Student: This nanobody covers a largely helical surface of the transcription antitermination protein NusB from Bacillota, where aromatic side chains lie among basic ones.

The target sequence is MSRRIARDSAYKLIFEYLFRKERDGFTLDIVCADSNITQADKNYIQTVYDGVIDHFDELVELISSCTTGFNPERIFRPDLAALLLAAYEMKYMDDIPMPVSVSEVLELVKSYSTEKSAAFVNGVLAGVYKKLEA

The starting nanobody is QVKLEESGGGLVQAGGSLRLSCAASGSTSSLNDMGWFRQAPGKEREFVADISSSSDITYYADSVKGRFTIYRDNYKNTVYLQMNSLKPEDTAVYYCNAFSLSEGRNYWGQGTQVTVSS

Predicted structure:
């Protein structure tokens, strides 16, 4: 399984967390037991999923501080899941260059949503990038 | 407090269409998005479709893409799910959901039964 497919899996698990509001280790185990997942991809999915949940409030605060809007309640839930994934990678995964995280998450957003979502996500992640480079 | 009330479920033959409605009432200004989930007998509740509360941006599960359309009427605080080309595997209780990040809450309706006969 390519890293892009592993990111897609992590994204879907993060989106499920947003409506479950609890950690789902059983679903993660089923996804990671798929015959097409390498150990490296399983480690990536586990790290990002657990990391987003463990740092949830911090990541939401970071994302909200980088919106051009005044109200984080307007973030579309599928976009929020993408932003959480990217922000976690950028802040906590030093082995992934931040521009790679931005570009890969933008491709993910384009695959499921509109150009409006991609433009919004891009704008927020540019702000996150600036804050984390400082 | 947000209350969600679904309607429009029923019995339909395969290949047919139904439109579900979800009316939201109460303090709806804090909602990020609203959507539809479904639960077939013996299965876990699964995602169907979502629509932004502030725009017409939508997101669909792969299994319904191209057949189902989610849209809303902001004047009535109502979200609709147009379901076309229905299949027996679409048989489920359909639940309306509304998400509020600021409240840390999901709101759920009571569900409406959709049954697709072969």
């Amino acid at each position: 399984m390519s890293r892009r497919i592993a990111r897609d899996s992590a994204y879907k698990l993060i989106f499920e967390y947003l409506f479950r509001k609890e950690r789902d280790g059983f679903t993660l185990d089923i996804v990671c037991a798929d015959s097409n997942i390498t150990q490296a991809d399983k480690n990536y999915i586990q790290t990002v999923y657990d990391g987003v949940i463990d740092h949830f409030d911090e990541l939401v605060e970071l994302i909200s501080s980088c919106t051009t809007g005044f109200n984080p309640e307007r973030i579309f839930r599928p976009d929020l899941a993408a932003l959480l994934l990217a922000a976690y990678e950028m802040k906590y995964m030093d082995d992934i260059p931040m521009p790679v995280s931005v570009s890969e998450v933008l491709e993910l957003v384009k695959s499921y949503s509109t150009e409006k979502s991609a433009a919004f996500v891009n704008g927020v992640l540019a702000g996150v990038y600036k804050k984390l480079e400082a | 407090q947000v209350k969600l009330e679904e309607s429009g479920g029923g019995l339909v033959q395969a290949g047919g269409s139904l439109r579900l409605s979800c009316a939201a009432s109460g303090s709806t200004s804090s909602l990020n998005d609203m959507g539809w989930f479904r639960q077939a007998p013996g299965k876990e509740r699964e995602f169907v479709a979502d629509i932004s509360s502030s725009s017409d941006i939508t997101y669909y599960a792969d299994s319904v893409k191209g057949r189902f359309t989610i849209y809303r009427d902001n004047y009535k605080n109502t979200v609709y799910l147009q379901m076309n080309s229905l299949k027996p595997e679409d048989t489920a209780v359909y639940y309306c959901n509304a998400f509020s990040l600021s409240e840390g809450r999901n709101y759920w309706g009571q569900g409406t039964q959709v049954t697709v006969s072969s």

How should I read the effect of a mutation?

Tutor: Every structure and outcome here is a computed prediction, untested by experiment. Numbering runs sequentially along each chain and follows no antibody scheme.

Student: What happens with S52N, I57M and Y59F, all in the binder's CDR2?

Tutor: This mutant is computed to be favorable and becomes the working design. N52 stays against target F76 and adds a hydrogen bond to the backbone of target R74, plausibly because an amide reaches farther than a hydroxyl. M57 rests on F76 as isoleucine does. F59 keeps target F15, P78 and Y112, though both it and binder D50 lose F76. No single mutation can take the credit.

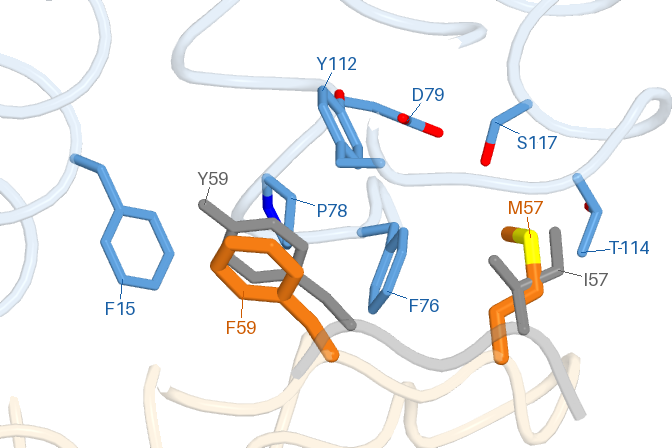
Binder Y59F and I57M near target F15, F76 and Y112, with old side chains gray, new ones orange and target residues blue. Each close-up shows one of several predicted models, with close polar atoms joined by dashes; the description keeps to bonds found in a majority of the models.

Student: And adding D50E in CDR2, with G104Y and N106D in CDR3?

Tutor: The combination is computed to be favorable, so all three join the working design. E50 keeps the salt bridge to target R77 and now lies against it and F76. Where glycine only grazes target K21, Y104 covers K21 and F56. D106 trades hydrogen bonds with target R77 and the L18 backbone for salt bridges to K21 and R77. An acid seems well matched to that basic pair, although binder D33 loses its own bridge to R77.

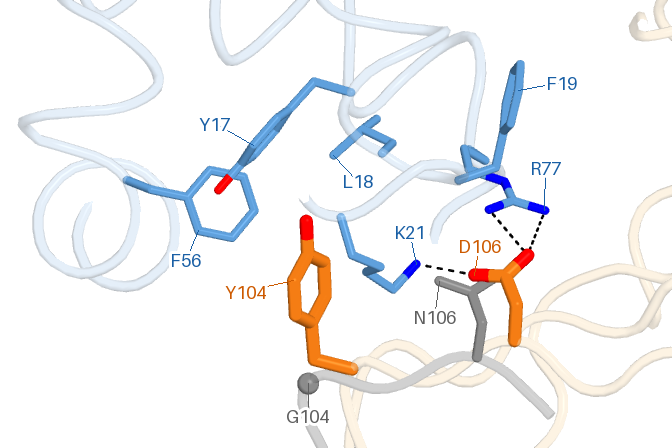
Binder N106D and G104Y beside target F19, K21, F56 and R77.

Student: How do D33G, M57S and Y104I fare?

Tutor: They are computed to be unfavorable, and the working design stands. G33, in CDR1, loses a hydrogen bond to the backbone of target R77 and most contact with F76. S57 hydrogen bonds to target S117 but lacks methionine's contact with K116. I104 leaves target F56 and hardly reaches K21. The smaller side chains probably cover too little surface, despite some gains elsewhere.

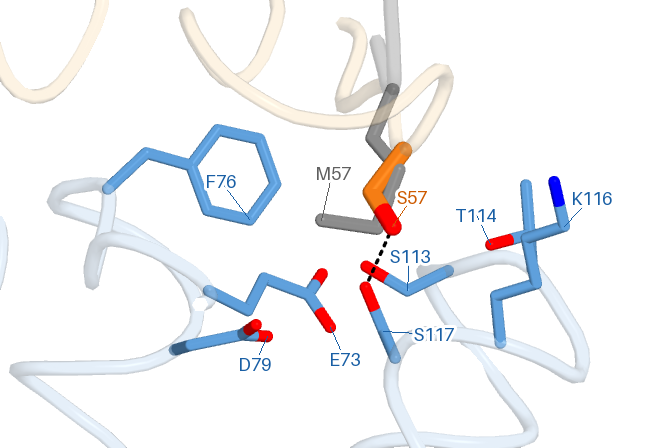
Binder M57S with target F76, K116 and S117.

Student: What about D33S, E50D and N52S?

Tutor: That mutant is computed to be strongly unfavorable and is dropped. It has no reliable placement on the target, so its contacts are unknown. In the working design all three positions touch target F76 and make polar contacts with R74 or R77, so shortening them together may undermine one shared patch.

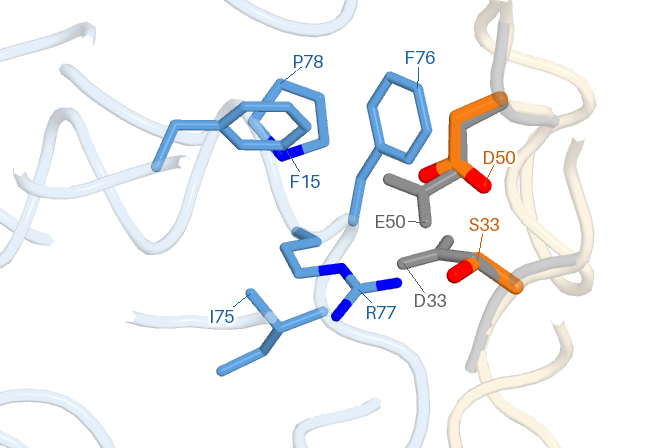
Binder E50D and D33S overlaid on the earlier pose, near target F76 and R77.

Student: Suppose the mutations are L31R, I51L and R105E.

Tutor: The effect is computed to be strongly unfavorable, and none is kept. These positions only skim target R74, F76 and K21, respectively, and afterward R31 has no stable contact while the others still skim. Elsewhere, binder S29 and S54 lose R74, and binder N32 switches a backbone partner from target I75 to R74. The direct contacts do not explain so large a loss.

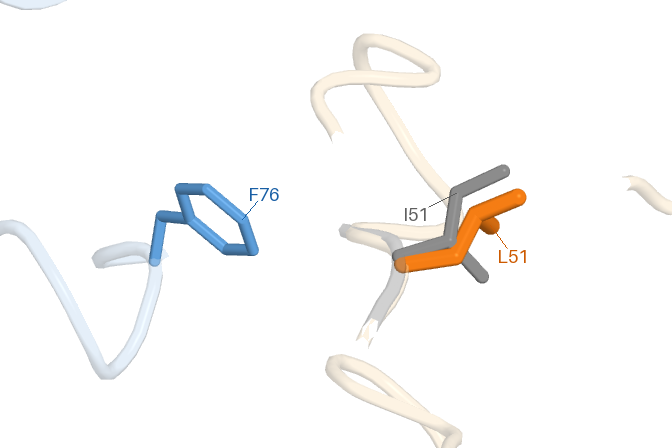
Binder I51L next to target F76.

Student: What if E50D, N52S and M57I restore those starting residues?

Tutor: Going back is computed to be unfavorable, so the working design stays. D50 still touches target F76 but loses the R77 salt bridge, and S52 loses the bond to the target's R74 backbone. I57 keeps the same partners as methionine. Binder D33 regains a bridge to R77, apparently without making up the difference.

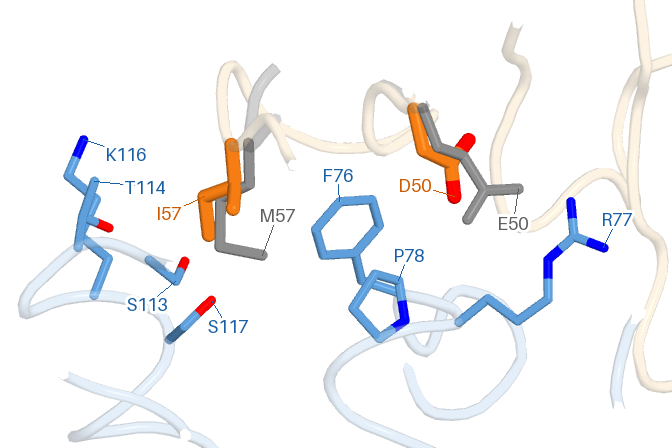
Binder M57I and E50D among target F76, R77, K116 and S117.

Student: And N52F, M57I and F99W?

Tutor: Together they are computed to be strongly unfavorable and are set aside. The binder shifts, leaving F52 and I57 without stable contacts. In CDR3, F99 rests against target R77, whereas W99 only brushes it and F76. The larger rings may not fit the earlier arrangement.

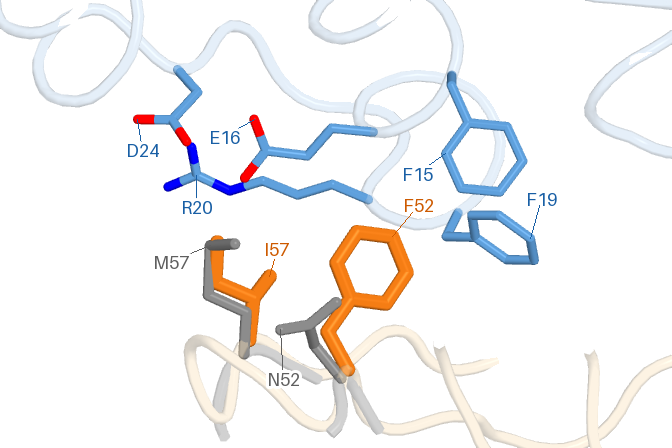
Binder M57I and N52F near target F15, F19 and R20, with the old binder overlaid on the new pose.

Student: What comes of M57Q, F59D and F99D?

Tutor: This set is computed to be strongly unfavorable and is not carried forward. The binder sits differently, with Q57 finding no lasting partner. D59 leaves the target patch of F15, F76, P78 and Y112 to pair with R74, while D99 pairs with target R77 and touches F19. New salt bridges seem a poor exchange for the lost nonpolar packing.

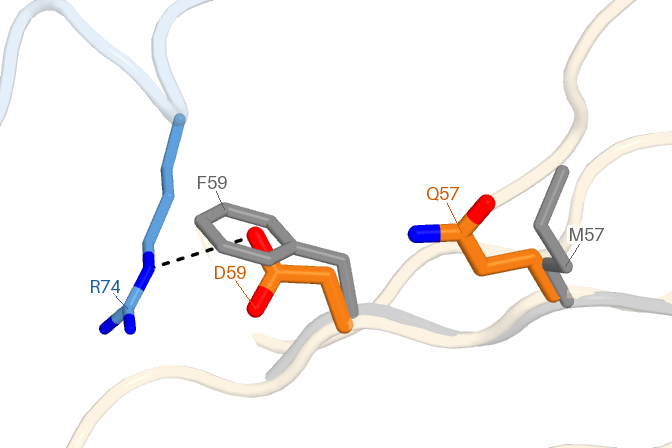
Binder F59D and M57Q near target R74, with the old binder overlaid on the new pose.

Student: How about E50D and N52S with D106N?

Tutor: The result is computed to be strongly unfavorable, leaving the working design unchanged. No dependable pose emerges. The mutations alter both acids that bridge to target R77, which may explain the loss. Yet the starting nanobody has a defined interface with these same three residues, so contacts alone do not account for the severity.

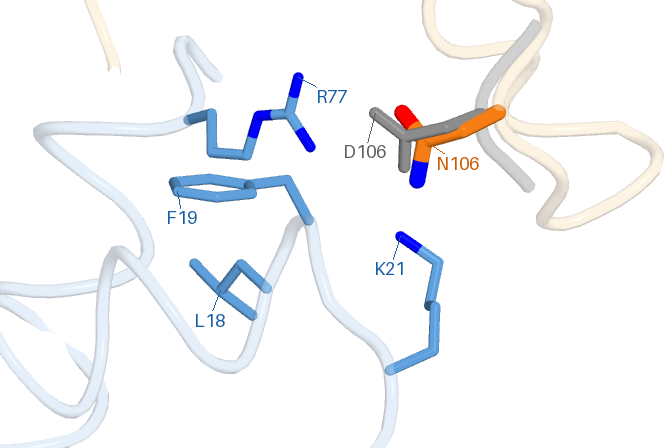
Binder D106N overlaid on the earlier pose, beside target K21 and R77.

Student: And D106N alongside I51R and N52L?

Tutor: This too is computed to be strongly unfavorable and is discarded. Its pose is uncertain, so I can only infer. N106 lacks the charge for salt bridges to target K21 and R77, and a leucine side chain cannot hydrogen bond to the R74 backbone. Arginine in place of binder I51 might also disturb the nanobody's own packing.

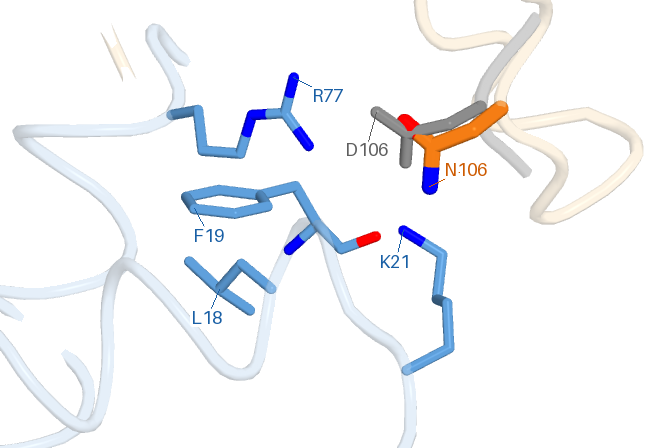
Binder D106N placed on the earlier pose, with target L18, F19, K21 and R77.

Student: What do S29Q, N52L and Y104F do?

Tutor: They are computed to be strongly unfavorable, so the working design holds. There is no trustworthy pose to inspect. Binder S29 bonds to target R74 through its backbone, which glutamine shares, and F104 retains a ring for target K21 and F56. That makes the loss of the N52 amide a suspect, though nothing isolates it.

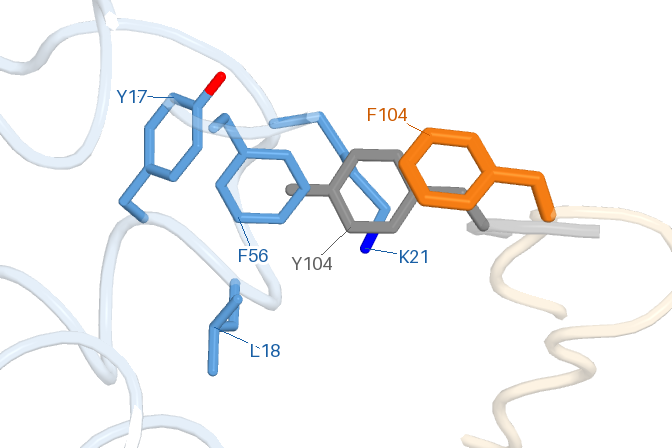
Binder Y104F overlaid on the earlier pose, near target K21 and F56.

Student: What about N32Q, S54R and F99Y?

Tutor: The mutant is computed to be strongly unfavorable and is left behind. Its placement is unresolved. In the working design, N32 bonds to the target backbone at E73 and I75, S54 touches target R74, and F99 meets R77. A longer amide may miss those bonds, and arginine may crowd R74.

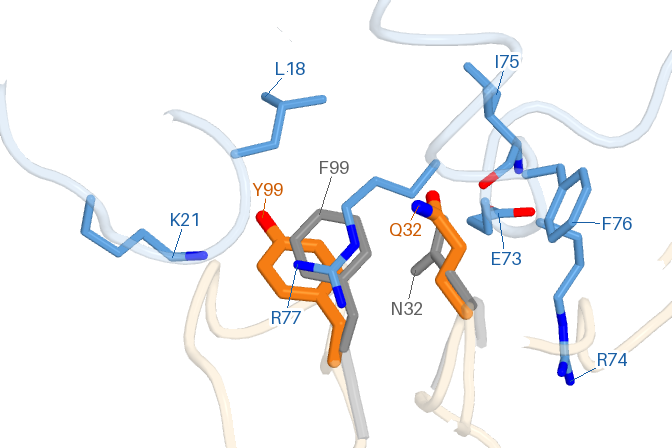
Binder N32Q and F99Y overlaid on the earlier pose, by target E73, I75 and R77.

Student: How do L31I, S54K and E103R turn out?

Tutor: These are computed to be favorable and enter the working design. I31 grazes target E73 instead of R74, K54 lies against R74 as serine does, and position 103 has no stable contact either way. Binder N32 gains contact with target E73 and a bond to the P72 backbone, while binder S29 loses its bond to R74. CDR1 may settle better, but the mutated residues' own contacts explain little.

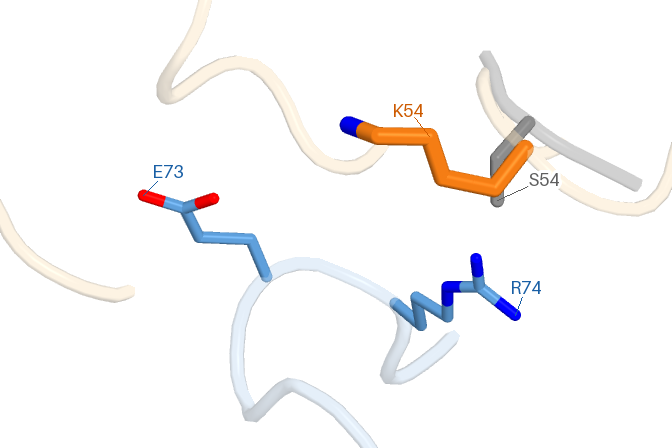
Binder S54K beside target E73 and R74.

Student: From there, what about E50D, N52S and Y104G?

Tutor: That change is computed to be unfavorable and is not kept. D50 retains the salt bridge to target R77 this time, and binder D33 adds its own. However, S52 loses the bond to the target's R74 backbone, and G104 gives up target F56 and nearly all of K21. Those losses probably outweigh the gains.

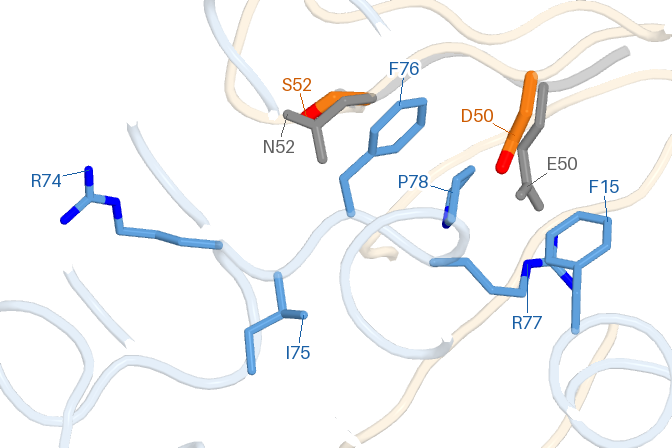
Binder E50D and N52S with target R74, F76 and R77.

Student: And D33E, N52W and D106Y?

Tutor: The trio is computed to be strongly unfavorable, and the working design remains. No credible pose is available. Tyrosine cannot replace the salt bridges from binder D106 to target K21 and R77, while larger residues at 33 and 52 may crowd target F76.

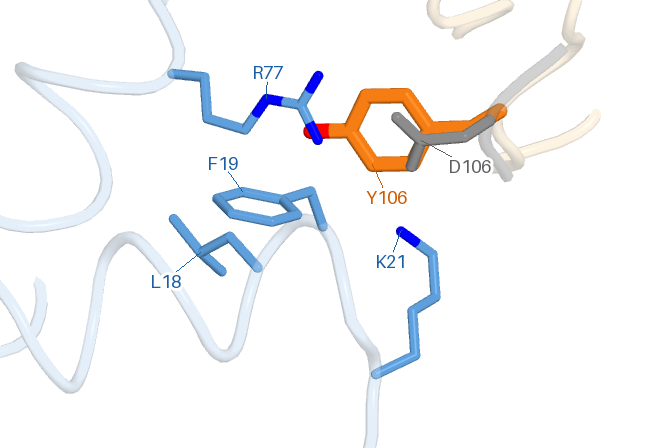
Binder D106Y overlaid on the earlier pose, near target K21 and R77.

Student: What happens with K54S, M57I and F59Y?

Tutor: These reversions are computed to be unfavorable and are dropped. S54 and Y59 keep the same partners as the residues they replace, but I57 holds only target F76, losing K116 and S117. Methionine's reach may help, although isoleucine makes those contacts in an earlier mutant, so the explanation is tentative.

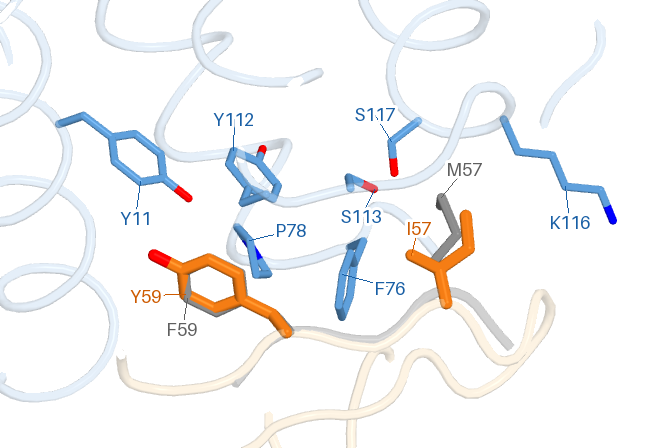
Binder F59Y and M57I among target Y11, F76, Y112, K116 and S117.

Student: Which design comes out best overall?

Tutor: The working design, carrying L31I, D50E, S52N, S54K, I57M, Y59F, E103R, G104Y and N106D. Relative to the start it is computed to be strongly favorable, with a confidently predicted interface.

Its sequence is QVKLEESGGGLVQAGGSLRLSCAASGSTSSINDMGWFRQAPGKEREFVAEINSKSDMTFYADSVKGRFTIYRDNYKNTVYLQMNSLKPEDTAVYYCNAFSLSRYRDYWGQGTQVTVSS

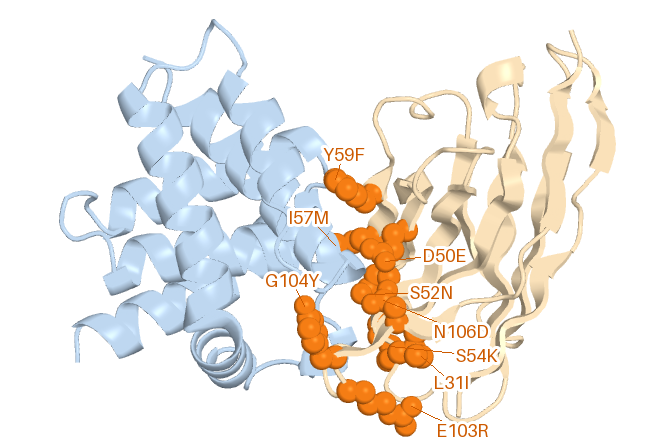
The whole final complex, with the target pale blue, the binder pale orange and side chains that differ from the start as orange spheres.

Student: So what does this target want from a binder?

Tutor: The predictions favor a binder built around target F76 and R77. Glutamate at binder 50 and aspartate at 106 pair with R77, the latter also reaching target K21, while binder D33, N97 and F99 add further contacts to R77. Asparagines at binder 32 and 52 supply hydrogen bonds to the target backbone between P72 and I75.

Around that center, they favor broad packing: methionine at binder 57 against target F76, K116 and S117, an aromatic ring at 59 against F15, P78 and Y112, and tyrosine at 104 against K21 and F56. The binder's framework residues F37 and F47 cover target F19, and its E44 pairs with target R20, though no mutant tests them.

They disfavor combinations that put bulky hydrophobic residues at binder 52, remove the charge at 106, shrink 33 or 104, or replace the rings at 59 and 99 with acids. Because the mutations always come in groups, each single-position preference remains an inference.